# Nanobody mutations at the interface with a Bradyrhizobium DUF7665 protein

The target was a DUF7665 domain-containing protein from Bradyrhizobium.

Target sequence: MTPDHAALRADIDSLTFKLGSKRGKWGLEALEFPIAYFTIAAPKREQGPKRFLLRVDCRSYPALAPTSQLWDGRTDTALSVDQRPMGRTGVLVAFTPWNACLYHPIDRIARDHWPNQFEELTWKPGSTVLTLLEIVHGLINNPDYLVSTAPDAAAALRRTLVA

Starting nanobody sequence: QVQLVESGGGLVQAGDSLRLSCAASGRISKIPLLGWFRQAPGKERERVASIIVKKGETDYADSVKGRFTISRDNAKRTLYLQMNTLKPEDTAVYYCAAFEDPIKSYWGQGTQVTVSS

Predicted structure:
């Protein structure tokens, strides 16, 4: 096991991760290092998914920030523009249709869009996958979140993902 | 502060083309993400197209791919939406938006596009 893989495994096995999972906030769906798939709980509503699937590329974890995107487990592809969560500001920005990543300063790829800005929101020494999961969970479970036509993550990939 | 004003909407027939413009005032040059949205009566606002200013990358809703094109003119601080092969289902109020950061977004007041059969 490489050091980056071991560091990610330690954070996933942490008490903090397990408590969040027990509280229904998130879960590990699969880990095929460097790619991790997490479920993220959505608020209970008549329409929309109960959980989102989040694909996270953890290469060189935690020295490099992860890059992540909401995922359609049925097709094994990123969510289409029409499926992404809609919101008023933060949700809208974070899940705006840009095809590579979570559009937020913490994301490895998106960070380049705000040079020398929003340093307090970036991936820093001490950041973990839990930092990312809290951000995504907080976005989706905020009054800013309006609607999504994404599939429920419980309709997982038809092909087997290795846990 | 950024102010956005849409223009170019109107009543057209199916199959027609229309070009929307979004004039920006203020410091739009540092805003990394611009987009067009629309809202039809009785429906939620939906994404139409977006452009990453620094890299020029674009993305489109499936329903408009191949028919609509987002572009911008840096010198004129204007965002465009070229809408070709319009359909009655494209009838909506169209909004341009600018996204400065995870907190700040700016929206125009909208321009009506009505496509009749």
């Amino acid at each position: 096991m490489t050091p980056d893989h071991a560091a990610l495994r330690a954070d996933i096995d942490s008490l903090t991760f397990k408590l969040g999972s027990k509280r229904g906030k998130w879960g590990l769906e699969a880990l095929e290092f460097p790619i991790a798939y997490f479920t993220i709980a959505a608020p209970k509503r008549e329409q929309g998914p109960k959980r989102f699937l989040l694909r996270v590329d953890c290469r060189s974890y935690p020295a490099l920030a992860p890059t992540s995107q909401l995922w359609d487990g049925r097709t094994d592809t990123a969510l289409s523009v029409d499926q992404r969560p809609m919101g008023r500001t933060g949700v809208l920005v974070a899940f705006t249709p840009w095809n590579a990543c979570l559009y937020h300063p913490i994301d490895r790829i998106a960070r380049d869009h705000w040079p020398n800005q929003f340093e307090e929101l970036t991936w820093k020494p001490g950041s973990t996958v839990l930092t990312l999961l809290e951000i995504v969970h907080g976005l989706i479970n905020n009054p800013d979140y309006l609607v999504s036509t994404a599939p429920d993550a419980a309709a997982a990939l038809r092909r087997t993902l290795v846990a | 502060q950024v102010q956005l004003v849409e223009s170019g909407g109107g009543l057209v027939q199916a199959g027609d083309s229309l070009r929307l413009s979004c004039a920006a005032s203020g410091r739009i040059s540092k805003i990394p993400l611009l987009g067009w949205f629309r809202q039809a009566p009785g429906k939620e606002r939906e994404r139409v197209a977006s452009i990453i200013v620094k890299k020029g990358e674009t993305d489109y809703a499936d329903s408009v791919k191949g028919r609509f094109t987002i572009s911008r003119d840096n010198a004129k601080r204007t965002l465009y939406l070229q809408m070709n092969t319009l359909k009655p289902e494209d009838t909506a109020v169209y909004y341009c938006a600018a996204f400065e950061d995870p907190i700040k977004s700016y929206w125009g007041q909208g321009t009506q596009v009505t496509v009749s059969s």

All structures and binding effects described here were computed, not measured.

## The CDR loops

The first variant changed L to V at position 33, D to W at 59 and F to W at 99 (numbered sequentially, not by an antibody scheme). It was a far poorer predicted binder than the starting design, which remained the reference. The original residues had contacted target T96 and Y103 (L33), P97 (D59), and L92 and V93 (F99). The variant could not be placed reliably, leaving the cause unresolved.

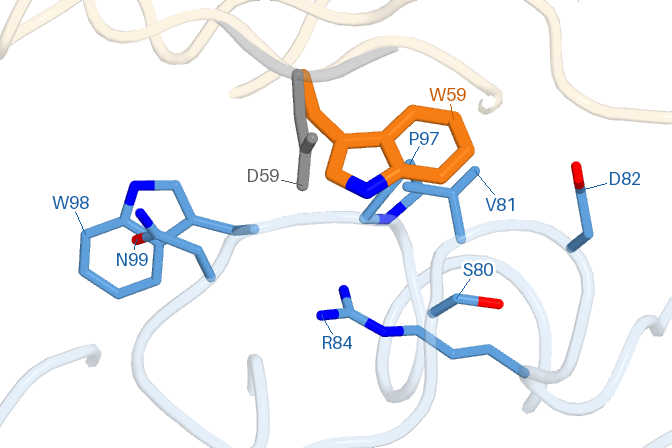
D to W at position 59, overlaid on the reference pose, with the old side chain gray, the new one orange and target residues, including P97 and W98, blue. Only one of the repeated predictions is pictured each time, with dashes for its possible hydrogen bonds; only those that persist from model to model count as bonds in the text.

With L to F at position 33, I to A at 52 and P to V at 102, predicted affinity decreased sharply. Binder I52 had lain against target W98, Y103 and H113, and P102 against target H104 and P105. The mutations may have disrupted this packing, but no dependable complex emerged.

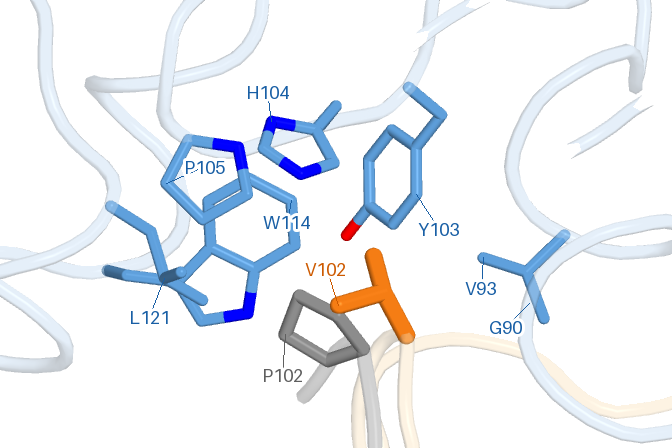
P to V at position 102, near target H104, P105 and W114.

The single mutation I to Y at position 103 had a large positive predicted effect, and this variant became the reference. Isoleucine had only grazed target T89, whereas tyrosine lay against target F118 and L121. Either this hydrophobic contact or the removal of a poorly accommodated isoleucine could have helped.

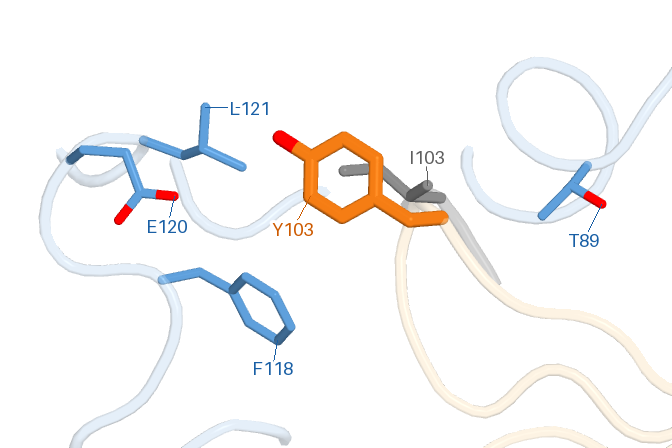
I to Y at position 103, with target T89, F118 and L121.

Combining I to L at position 52 with S to V at 105 gave a better predicted binder, and both mutations were carried forward. L52 stayed against target W98 and H113, while binder position 105 exchanged a hydrogen bond to target T89 for nonpolar contact with L92. Binder Y103 shifted from target F118 toward G90 and H104, hydrogen-bonding to the latter. Neither mutation could be credited separately.

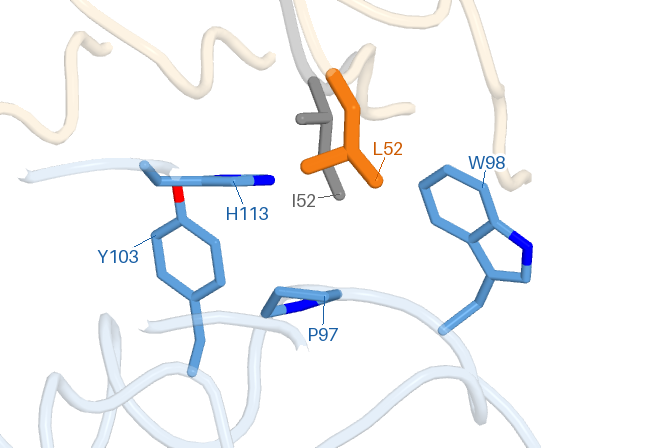
I to L at position 52, beside target W98 and H113.

F to H at position 99 with K to R at 104 greatly decreased predicted affinity. F99 had covered target L92, V93 and T96, whereas K104 only brushed V93. A more polar ring plausibly suited this largely hydrophobic patch less well, although the variant yielded no trustworthy structure.

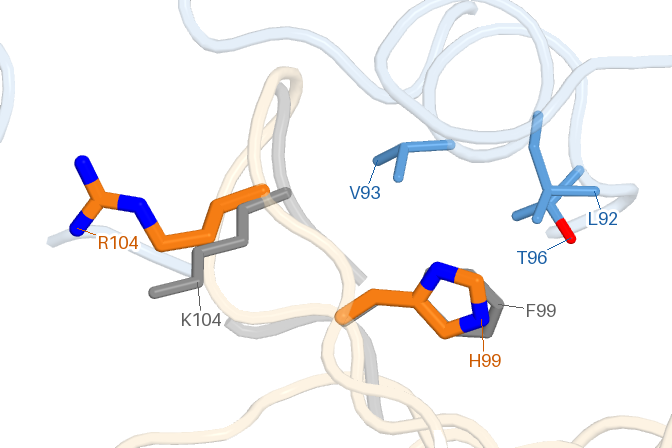
F to H at position 99 and K to R at 104, near target L92, V93 and T96.

## Around target P97 and W98

D to I at position 59 with Y to F at 103 left predicted affinity about the same, and the reference was kept. I59 gave up a salt bridge to target R84 and rested on P97 and W98. F103, lacking the hydroxyl, lost target H104 but reached F118. New packing may have offset the lost polar contacts.

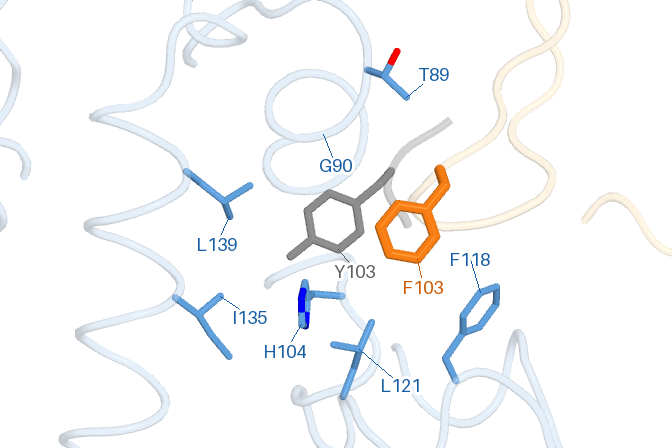
Y to F at position 103, among target H104, F118 and L121.

The predicted effect of L to H at position 33, L to S at 52 and D to S at 59 was strongly negative. The two leucines had provided nonpolar surface against target T96, P97, W98, Y103 and H113. Polar replacements may have matched that ring-rich surface poorly, but their placement was too uncertain to assign contacts.

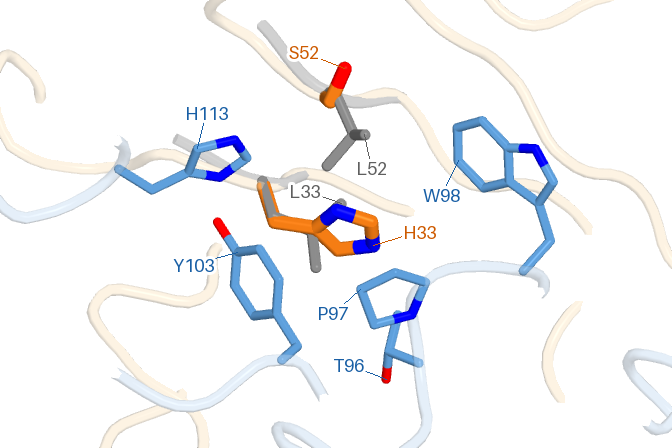
L to H at position 33 and L to S at 52, overlaid on the reference pose near target W98, Y103 and H113.

P to Q at position 32 with L to I at 52 produced a much poorer predicted binder. Q32 lost contact with target Y103, I52 with target H113, and binder Y103 with target H104. Because earlier references had accommodated I52, losing the rigid proline in CDR1 probably contributed, though this was not isolated.

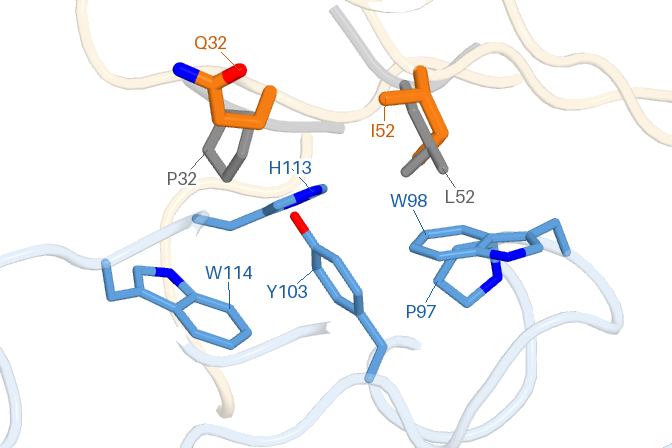
L to I at position 52 and P to Q at 32, with target W98, Y103 and H113.

After L to T at position 33 and V to E at 105, predicted affinity decreased steeply. T33 formed hydrogen bonds to target W98 and Y103, but E105 placed a charge against hydrophobic target L92 and V93. Framework R47 also lost its hydrogen bonds to the target backbone at R84 and P85, while gaining one at T96. The added hydrogen bonds apparently did not compensate.

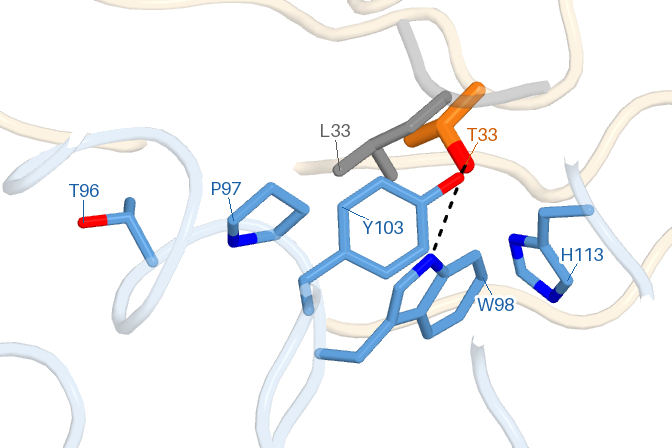
L to T at position 33, beside target T96, W98 and Y103.

## CDR3 and the surfaces around target V93 and L121

Y to N at position 103 was essentially neutral in the predictions and was not adopted. Asparagine merely skimmed target T89 and G90, giving up H104 and L121. The tyrosine contacts therefore seemed dispensable in this background, suggesting that the earlier gain owed something to removing isoleucine.

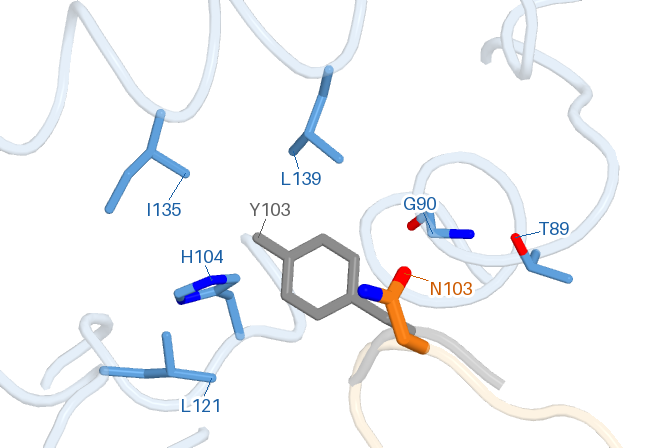
Y to N at position 103, with target T89, G90, H104 and L121.

A variant carrying T to I at position 58, F to T at 99 and P to L at 102 was a poorer predicted binder. Position 58 made no persistent contact in either form. The smaller T99 kept target V93 but lost L92 and T96. L102 no longer met target W114, and the backbone hydrogen bond from binder E100 to that residue disappeared. Either CDR3 mutation could have been responsible.

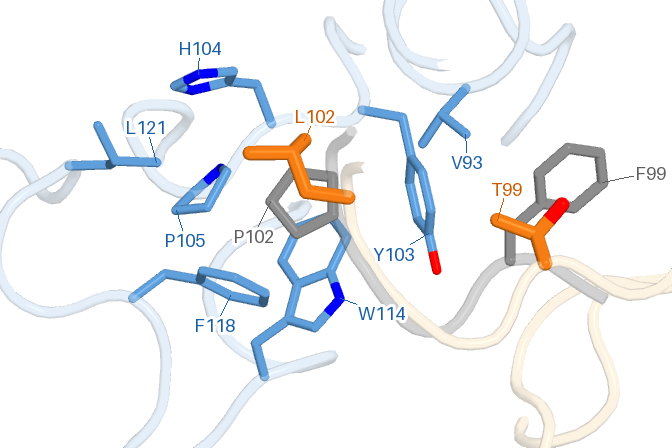
P to L at position 102 and F to T at 99, near target V93, P105 and W114.

Together, L to H at position 52, F to L at 99 and Y to Q at 103 had a negative predicted effect. H52 hydrogen-bonded to target H113 but left W98, L99 lost target T96, and Q103 made only glancing contacts. The salt bridge from binder D59 also broke. Since an amide had been tolerated at 103, the other two mutations were likelier causes.

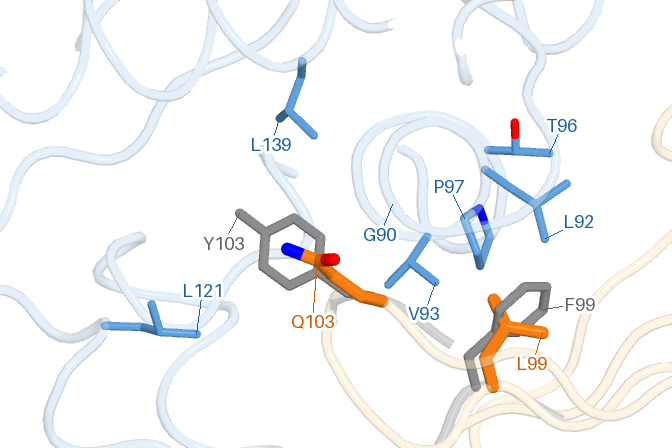
F to L at position 99 and Y to Q at 103, with target L92, V93, T96 and L121.

## CDR2 and its neighbors along the target W98 loop

Predicted affinity increased with S to G at position 50, D to E at 59 and D to S at 101, and this variant became the reference. The longer E59 lay against target W98 and N99 instead of pairing with R84, while S101 retained target F118. Binder L33 gained contact with target W98, and F37 with P97. Glycine may have let this target loop settle closer, although the three contributions were not separated.

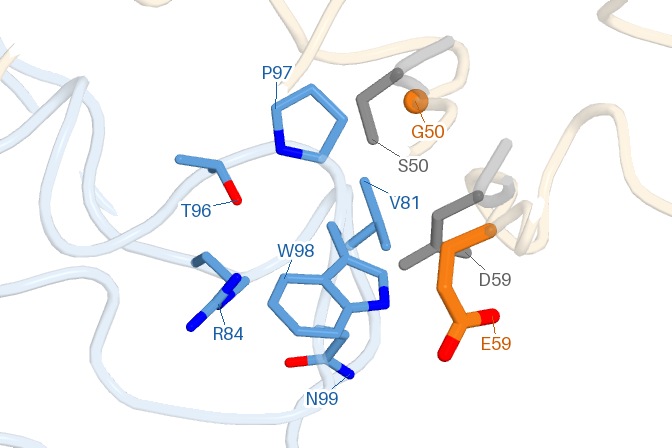
D to E at position 59 and S to G at 50, near target R84, P97, W98 and N99.

G to K at position 50 made a poorer predicted binder. Lysine contacted target P97 and W98 and hydrogen-bonded to the P97 backbone. However, the recently gained contacts of binder L33 and F37 vanished, as did the hydrogen bond from E57 to target W98. The long side chain appeared to crowd out its neighbors.

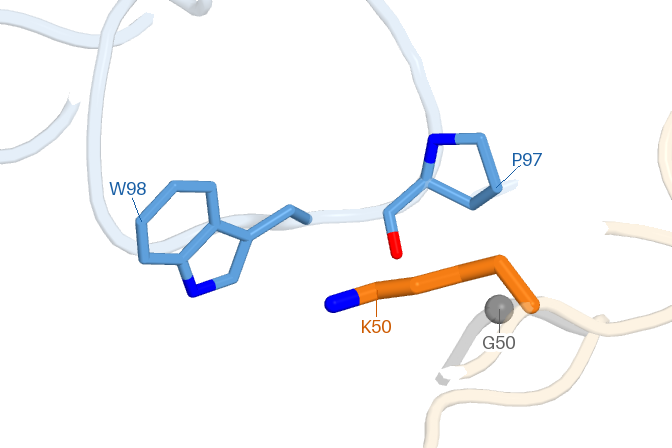
G to K at position 50, beside target P97 and W98.

L to N at position 33 with E to L at 57 caused little change in predicted affinity, so the reference stood. N33 hydrogen-bonded to target T96 and still touched target Y103, while L57 kept contact with target W98 without a hydrogen bond. Position 33 could thus accept a polar residue, at least in this pairing.

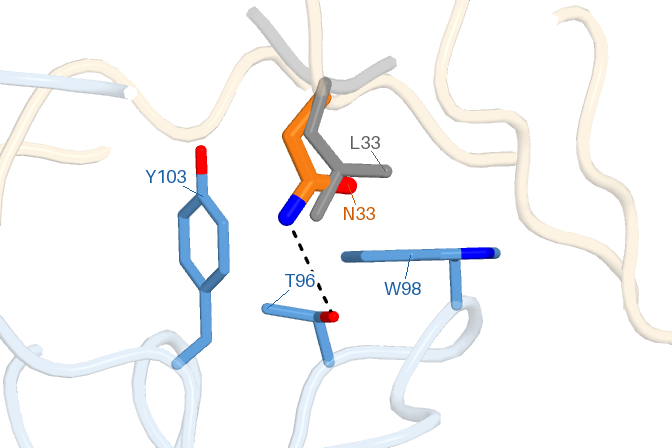
L to N at position 33, with target T96, W98 and Y103.

## The whole interface

The best design was a far better predicted binder than the starting nanobody. It carried S to G at position 50, I to L at 52, D to E at 59, D to S at 101, I to Y at 103 and S to V at 105.

Final sequence: QVQLVESGGGLVQAGDSLRLSCAASGRISKIPLLGWFRQAPGKERERVAGILVKKGETEYADSVKGRFTISRDNAKRTLYLQMNTLKPEDTAVYYCAAFESPYKVYWGQGTQVTVSS

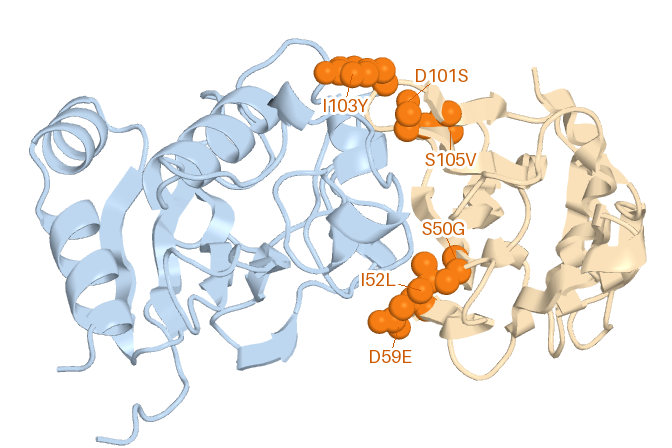
The final complex, with the target pale blue, the binder pale orange and side chains that differ from the start as orange spheres.

The predictions favored nonpolar coverage of target L92 and V93, centered on binder F99 and supported at L92 by V105 and framework F37 and W107. Along the target loop from T96 to N99, they favored leucines at binder positions 33 and 52, with glycine at 50 and glutamate at 59. Binder P32 met target H113, and P102 met target P105, W114 and F118. Framework R47 hydrogen-bonded to the target backbone at R84, P85 and F95, although it was never mutated.

Binder position 103 was more permissive: tyrosine was preferred to isoleucine, but asparagine served about as well. The predictions disfavored lysine at 50 and, on the evidence of combined mutations only, replacing F99 or either proline, placing small or polar residues at 52, or putting glutamate at 105. Overall, they favored preserving the packing around target L92 and W98 over adding hydrogen bonds at its expense.